Designing a minibinder against a DUF4410 domain

The surface we are covering belongs to a DUF4410 domain-containing protein from an unclassified Planctomycetota bacterium. It takes in an exposed strand edge, the sheet face beside it, and a neighboring helix. Our 74-residue binder lays a strand along that edge and its first helix across the sheet. Every structure and binding effect here is a computed estimate, untested by experiment.

Here is the target: MKSLGGPNALDRFTAVGVDSFDPSPMLGAVPSSFAGPVQTAVVKRLIETQMFSSVAKGAPAPGGVLIRGKFVDFDPGGSAFRAVGFGVDPFLTAQIELVDTASNQVLGVAMVTGTIKSAVRTGSAELADGIAKAVKGLVEQHHTKRE

And here is the starting binder, our initial lead: DEDEDEERELLARVMLALLREMRKLPRSDNEALFRSYASRMRRISKTPMALFFKRTDDSITLSFFPANDDDDDD

In silico complex, binder last:
Amino acid sequence: MKSLGGPNALDRFTAVGVDSFDPSPMLGAVPSSFAGPVQTAVVKRLIETQMFSSVAKGAPAPGGVLIRGKFVDFDPGGSAFRAVGFGVDPFLTAQIELVDTASNQVLGVAMVTGTIKSAVRTGSAELADGIAKAVKGLVEQHHTKRE
Amino acid sequence: DEDEDEERELLARVMLALLREMRKLPRSDNEALFRSYASRMRRISKTPMALFFKRTDDSITLSFFPANDDDDDD
């Protein structure tokens, strides 16, 4: 089958779409309302890269790459009532696929985690931005820098 | 096809395990840990893989992309 991998795998795309992330693998553990904020934050961070001429929620412009994901791990900053001694920072982990929509082939897979610093327990907006920063970093790592 | 999907899911689960270990350990251990898991992942995959790791203060990213440029020209 075709392979389009490597550090420049995203260079040929000028359009990107960001699907709504699937919370179902974390059934009941991740607030169902996280998917929208994550999608929105990812879109904003991808626009900041200036690597794409179009960034859309959902399907990209024709010939574009689709970023889709599902939440696979989550810790709100303490299991139930145990914030004892560990000071565990809240985190949210997503499994991400990048899909060439022209061929419907998966270009690559990523595992991204966003973390909130333990001094701030602000919830979904901070975790969503953490994921978005990680996706931005993922895209930057697989795209030759554009000015 | 379904075999490629199963392989991707297995590799994704190995990446999740790696990420969980990276969160537990000092950043100075992350590169050695990544190389160890990357070697294992390459043995699982029948296709050459480009594997990447990046960590910042508030994020960790692990990715794999197939790294084969002559695969289907035949």

We begin with R20F+R23Y in the binder's helix, where R20 forms a salt bridge with the target's D73 and R23 rests against its F91. With these installed, the binder is predicted to be far inferior. No reliable bound arrangement emerges, so we can only suspect that rings are poor replacements for these flexible, charged side chains.

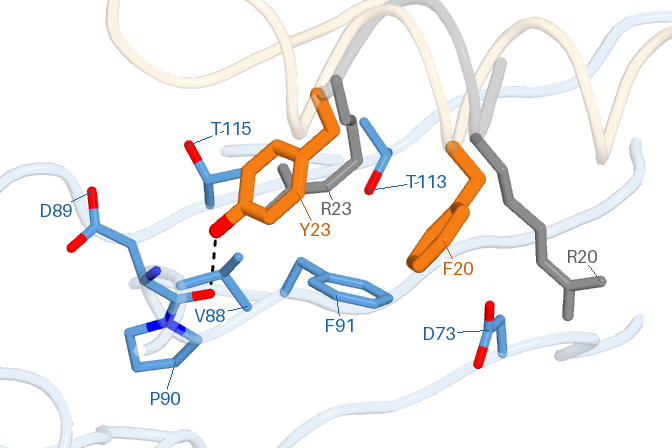
R20F+R23Y near the target's D73, F91 and T115, with old side chains gray, new ones orange and target residues blue. Only one of the repeated predictions is pictured each time, with dashes for its possible hydrogen bonds; a bond that most other predictions lack is treated as absent in the text.

R20L+L62M changes the same bridging arginine, along with strand residue L62, whose backbone hydrogen-bonds to the target's M111. This design is predicted to fall far short of the current lead. The backbone bond survives, but L20 only grazes D73, and the helix loses contact with the target's A110 and T113, perhaps because it sits less snugly.

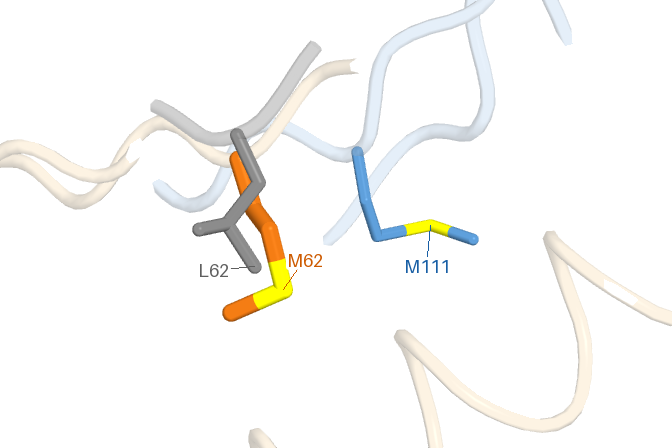
L62M beside the target's M111.

R20K+I60N pairs that arginine with I60, whose backbone bonds to the target's T113. For predicted binding, the pair is detrimental. Lysine keeps the charge yet hardly reaches D73. N60 keeps the backbone bond, but the binder's L16 and L19 each lose a contact, so a polar residue here may unsettle the helix.

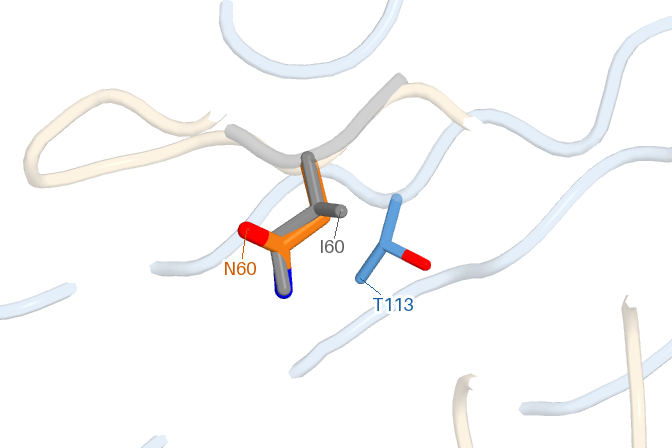
I60N beside the target's T113.

M15E+L19E alters the helix face, where M15 covers the target's V109, A110 and M111, and L19 covers its M111 and T113. With these in place, we expect a much poorer binder. The model finds no convincing complex, plausibly because burying carboxylates against a largely nonpolar patch is costly.

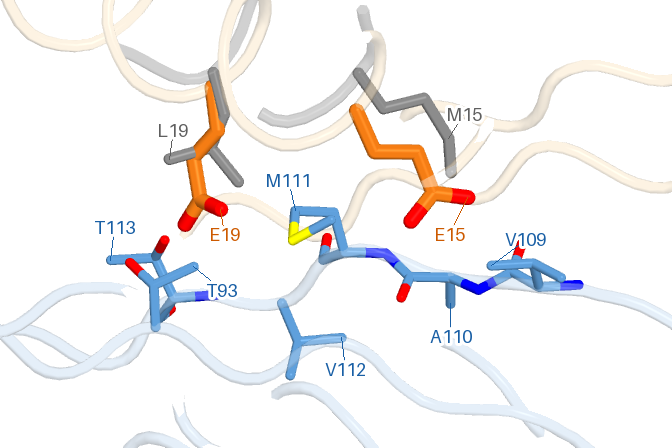
M15E+L19E laid onto the earlier design's pose, near the target's V109, M111 and T113.

In L16V+F53A, the binder's L16 touches the target's V72 and M111, while F53, in its first strand, just brushes Q141. This design is predicted to underperform the current lead badly, and its placement is uncertain. Valine is shorter and less suited to helices, and losing the ring might weaken the binder's own fold.

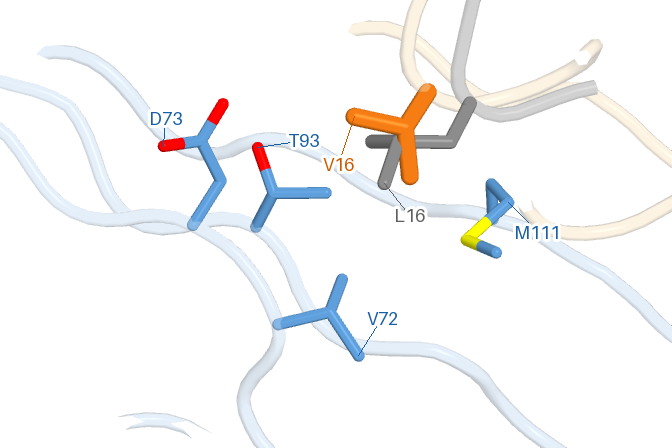
L16V near the target's V72, T93 and M111.

A50S+K54L also concerns the first strand, where A50 skims the target's G6 and K54 skims its G137 and Q141. As far as predicted binding goes, this is beneficial. S50 makes no lasting contact, L54 only grazes G137, and the binder's F65 loses touch with the target's G5, so the contacts don't explain the gain. We carry both substitutions forward.

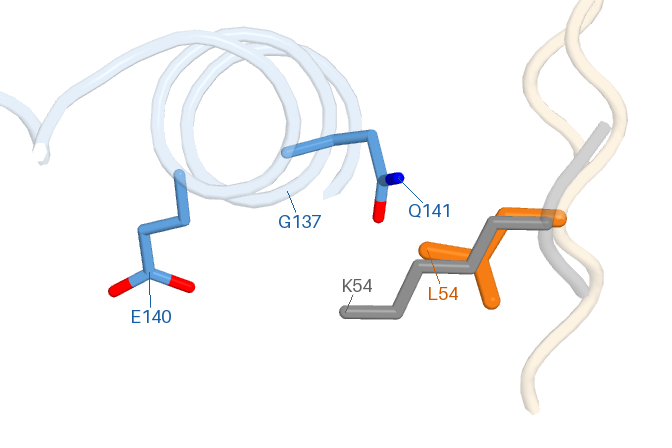
K54L near the target's G137, E140 and Q141.

Now consider E9N+L16F. The binder's E9 bridges to the target's K70 and hydrogen-bonds to Q95, though it lies near the like-charged E97; L16 rests on V72 and M111. The modeled result is an equivalent binder, so the lead stays. N9 lets go and R20 loses its salt bridge, while F16 extends to the target's D73. Extra packing may offset the lost polar contacts.

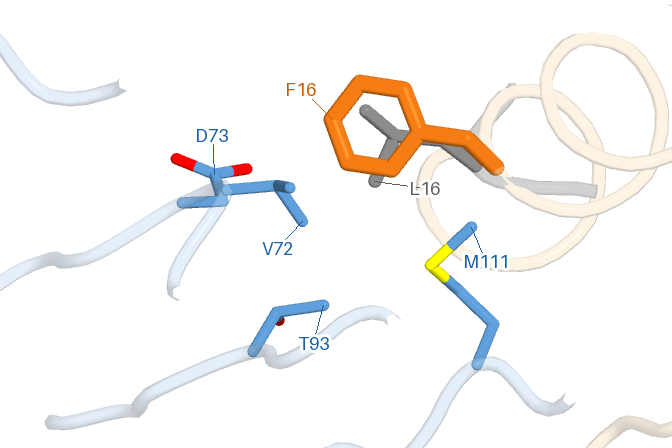
L16F near the target's V72, D73 and M111.

In M15L+T61V, M15 spans the target's V109 through M111, while strand residue T61 meets its V112 and L138 and hydrogen-bonds to the A134 backbone. This design is predicted to outperform the current lead and replaces it. L15 keeps only M111, and V61 nestles among V112, A134 and L138. Trading a hydroxyl for a methyl plausibly suits that greasy groove, though we can't divide the credit.

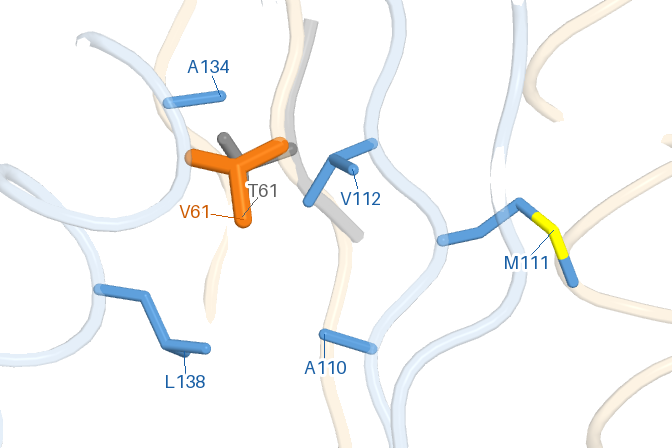
T61V among the target's V112, A134 and L138.

T47E+L62V combines a loop residue that has no stable target contact with L62, backbone-bonded to the target's M111. For predicted binding this is neutral, and we keep the lead. E47 remains unengaged, while V62 keeps the bond and adds side-chain contact with M111. Valine suits strands, but the added contact brings no evident gain.

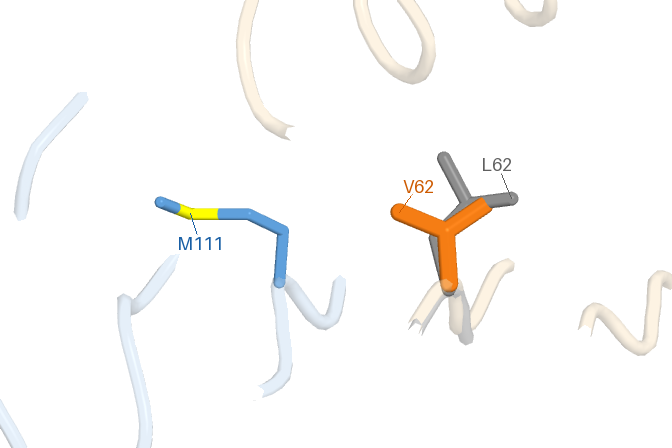
L62V beside the target's M111.

R20I+F65V changes the arginine bridging to D73 and the binder's F65, which sits among the target's A9, L98, L107, G108, L138 and H142. With these installed, the binder is predicted to be inferior. I20 scarcely meets D73, and V65 reaches only G6, G108 and H142. Valine probably leaves this pocket underfilled, and the salt bridge is gone too.

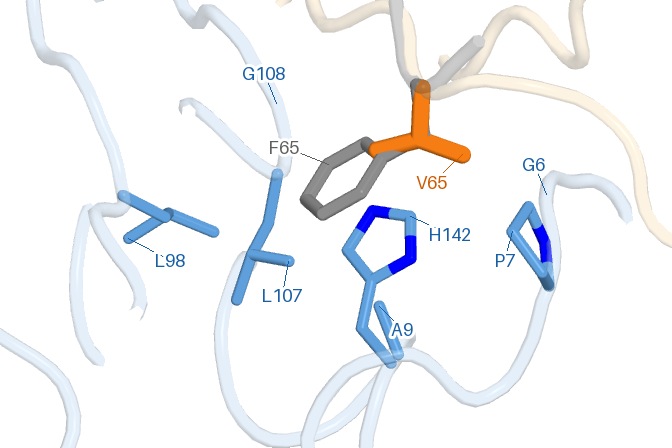
F65V near the target's A9, L98, L107 and H142.

A12M+L16D takes us to the helix, where A12 lies against the target's Q95 and L16 against its V72 and M111. This design trails the current lead by a wide predicted margin. M12 spreads onto V109 and M111, but D16 loses V72 and puts a charge against M111. That burial is a likely cost, and methionine may crowd the interface.

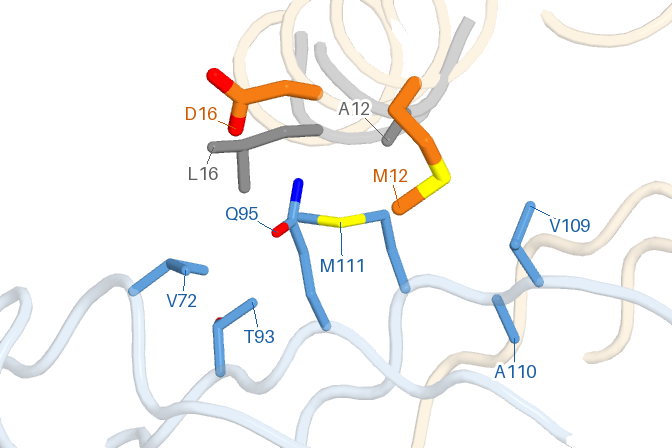
A12M+L16D near the target's V72, Q95, V109 and M111.

S59T+F64Y lies in the binder's second strand, where S59 touches the target's A134 and F64 both bonds to the V109 backbone and leans on that residue. The predicted effect on binding is beneficial, and both substitutions join the lead. T59 also reaches the target's K133, Y64 keeps the old contacts, and the binder's L19 gains T93 and V112. Threonine's preference for strands may help.

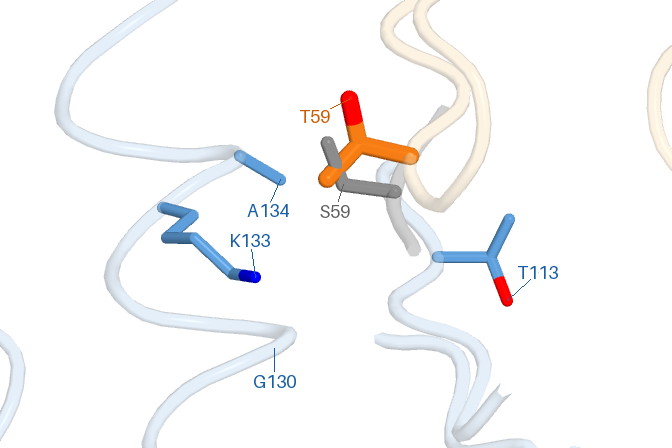
S59T near the target's K133 and A134.

L16K+F65V changes the leucine on the target's V72 and M111 and the ring in its L98 and H142 pocket. With this pair, we expect a far weaker binder. K16 hydrogen-bonds to the V72 backbone but brings charge to a nonpolar spot, while V65 loses the target's A9, L98 and H142. Both changes probably cost something.

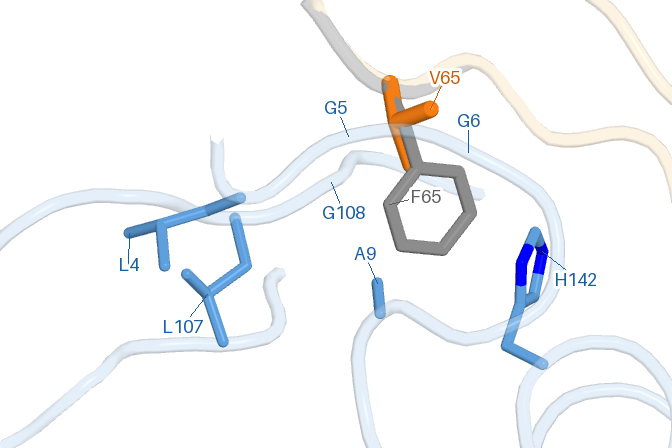
F65V near the target's G6, L107, G108 and H142.

In L15K+D57E, the binder's L15 rests on the target's M111, and loop residue D57 only brushes its K117. This design is predicted to do far worse than the current lead, with no trustworthy bound structure. Since D57E is conservative, the likelier cause is charge at position 15, echoing the earlier glutamate.

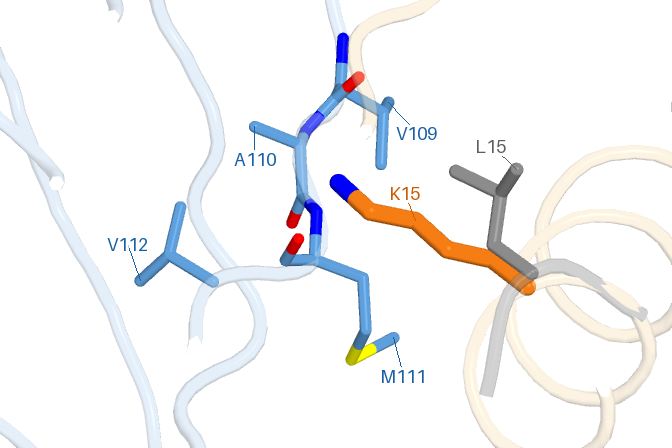
L15K laid onto the earlier design's pose, near the target's V109 and M111.

F52Q+L62V alters F52, which lies against the target's G6, P7 and H142, and L62, backbone-bonded to M111. As for predicted binding, the pair is neutral, leaving the lead unchanged. Q52 swaps packing for a hydrogen bond to H142, possibly an even trade, and V62 again touches M111. The binder's E9 loses its polar contacts without apparent penalty.

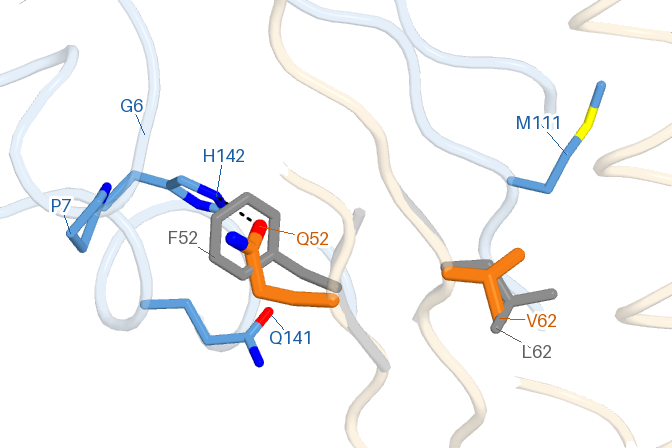
F52Q+L62V near the target's G6, P7, M111 and H142.

F52Y+L62V starts from those same residues and contacts. With it installed, the binder is expected to be equivalent, and the lead holds. Y52 touches the target's G6 and H142 and hydrogen-bonds to the G5 backbone, while V62 behaves as before. Position 52 seems to accommodate either a ring or a polar group.

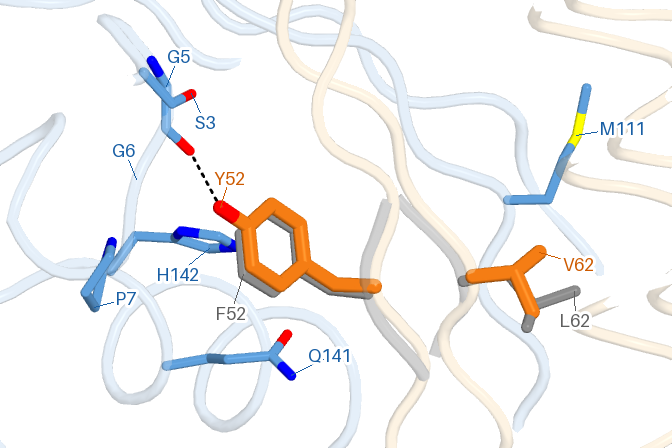
F52Y+L62V near the target's G5, G6, M111 and H142.

L16F+Y64F changes the leucine on the target's V72 and M111 and the tyrosine paired with its V109. This design is predicted to perform like the current lead, which we retain. F16 adds the target's D73 and T93, and F64 keeps the V109 contacts. Position 16 apparently has room for a ring, and the hydroxyl at 64 looks dispensable.

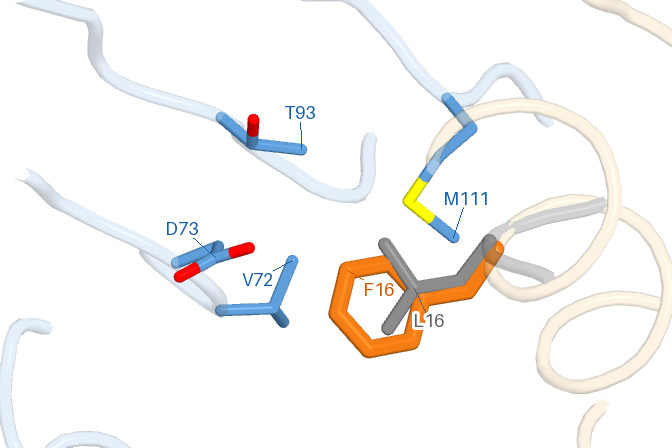
L16F near the target's V72, D73, T93 and M111.

L62F+D69L involves the residue backbone-bonded to the target's M111 and a tail aspartate with no persistent contact. For predicted binding, this is strongly detrimental. F62 keeps the bond, and L69 merely skims the target's Q105, V106 and L107. The contacts don't account for the drop, though bulk at 62 might strain the binder's own packing.

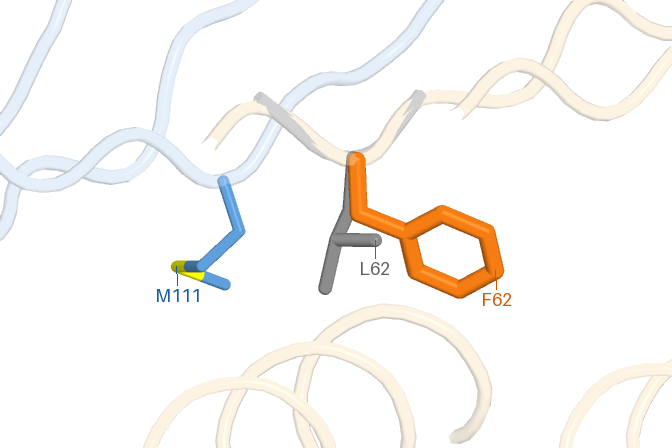
L62F beside the target's M111.

A12W+R23T changes the alanine against the target's Q95 and the arginine that rests on its F91 and hydrogen-bonds to T115. With these installed, the modeled binder is far inferior. W12 spreads across the target's Q95, E97 and V109 through M111, but T23 disengages and the binder's E9 loses K70 and Q95. The large ring may wedge the helix out of position.

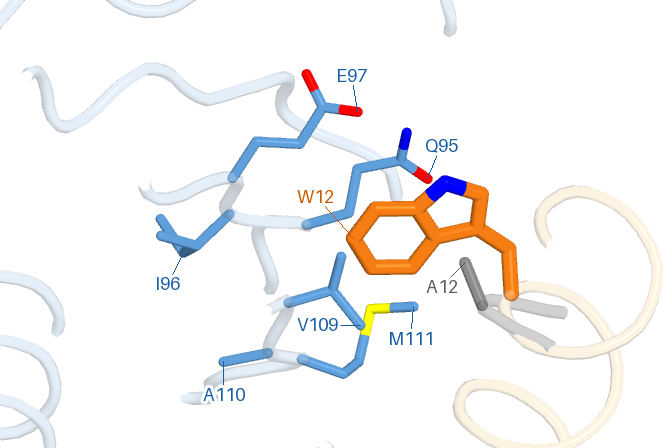
A12W near the target's Q95, E97, V109 and M111.

The best design overall carries M15L+A50S+K54L+S59T+T61V+F64Y. It is predicted to bind far better than the starting binder, with a confidently modeled interface.

Its sequence is: DEDEDEERELLARVLLALLREMRKLPRSDNEALFRSYASRMRRISKTPMSLFFLRTDDTIVLSYFPANDDDDDD

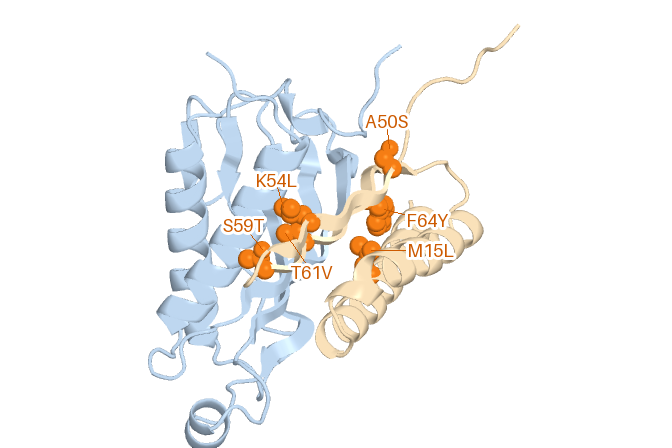
The whole final complex, with the target pale blue, the binder pale orange and side chains that differ from the start as orange spheres.

So what does this target want? The predictions favor a binder strand whose backbone, at positions 58, 60, 62 and 64, pairs with the target's T115, T113, M111 and V109. Along it they favor threonine at 59, isoleucine at 60, valine at 61 facing the target's helix, leucine or valine at 62, a ring at 64, and phenylalanine filling the pocket at 65. On the binder's helix, they favor a small residue at 12, nonpolar side chains at 15, 16 and 19 around the target's M111, and arginines at 20 and 23, although the salt bridge from 20 is not indispensable. Positions 9 and 52 look more forgiving.

The predictions argue against charge at 15, 16 or 19, bulk at 12, methionine or phenylalanine at 62, and shrinking 65. Because substitutions come in pairs, each single-position preference remains an inference.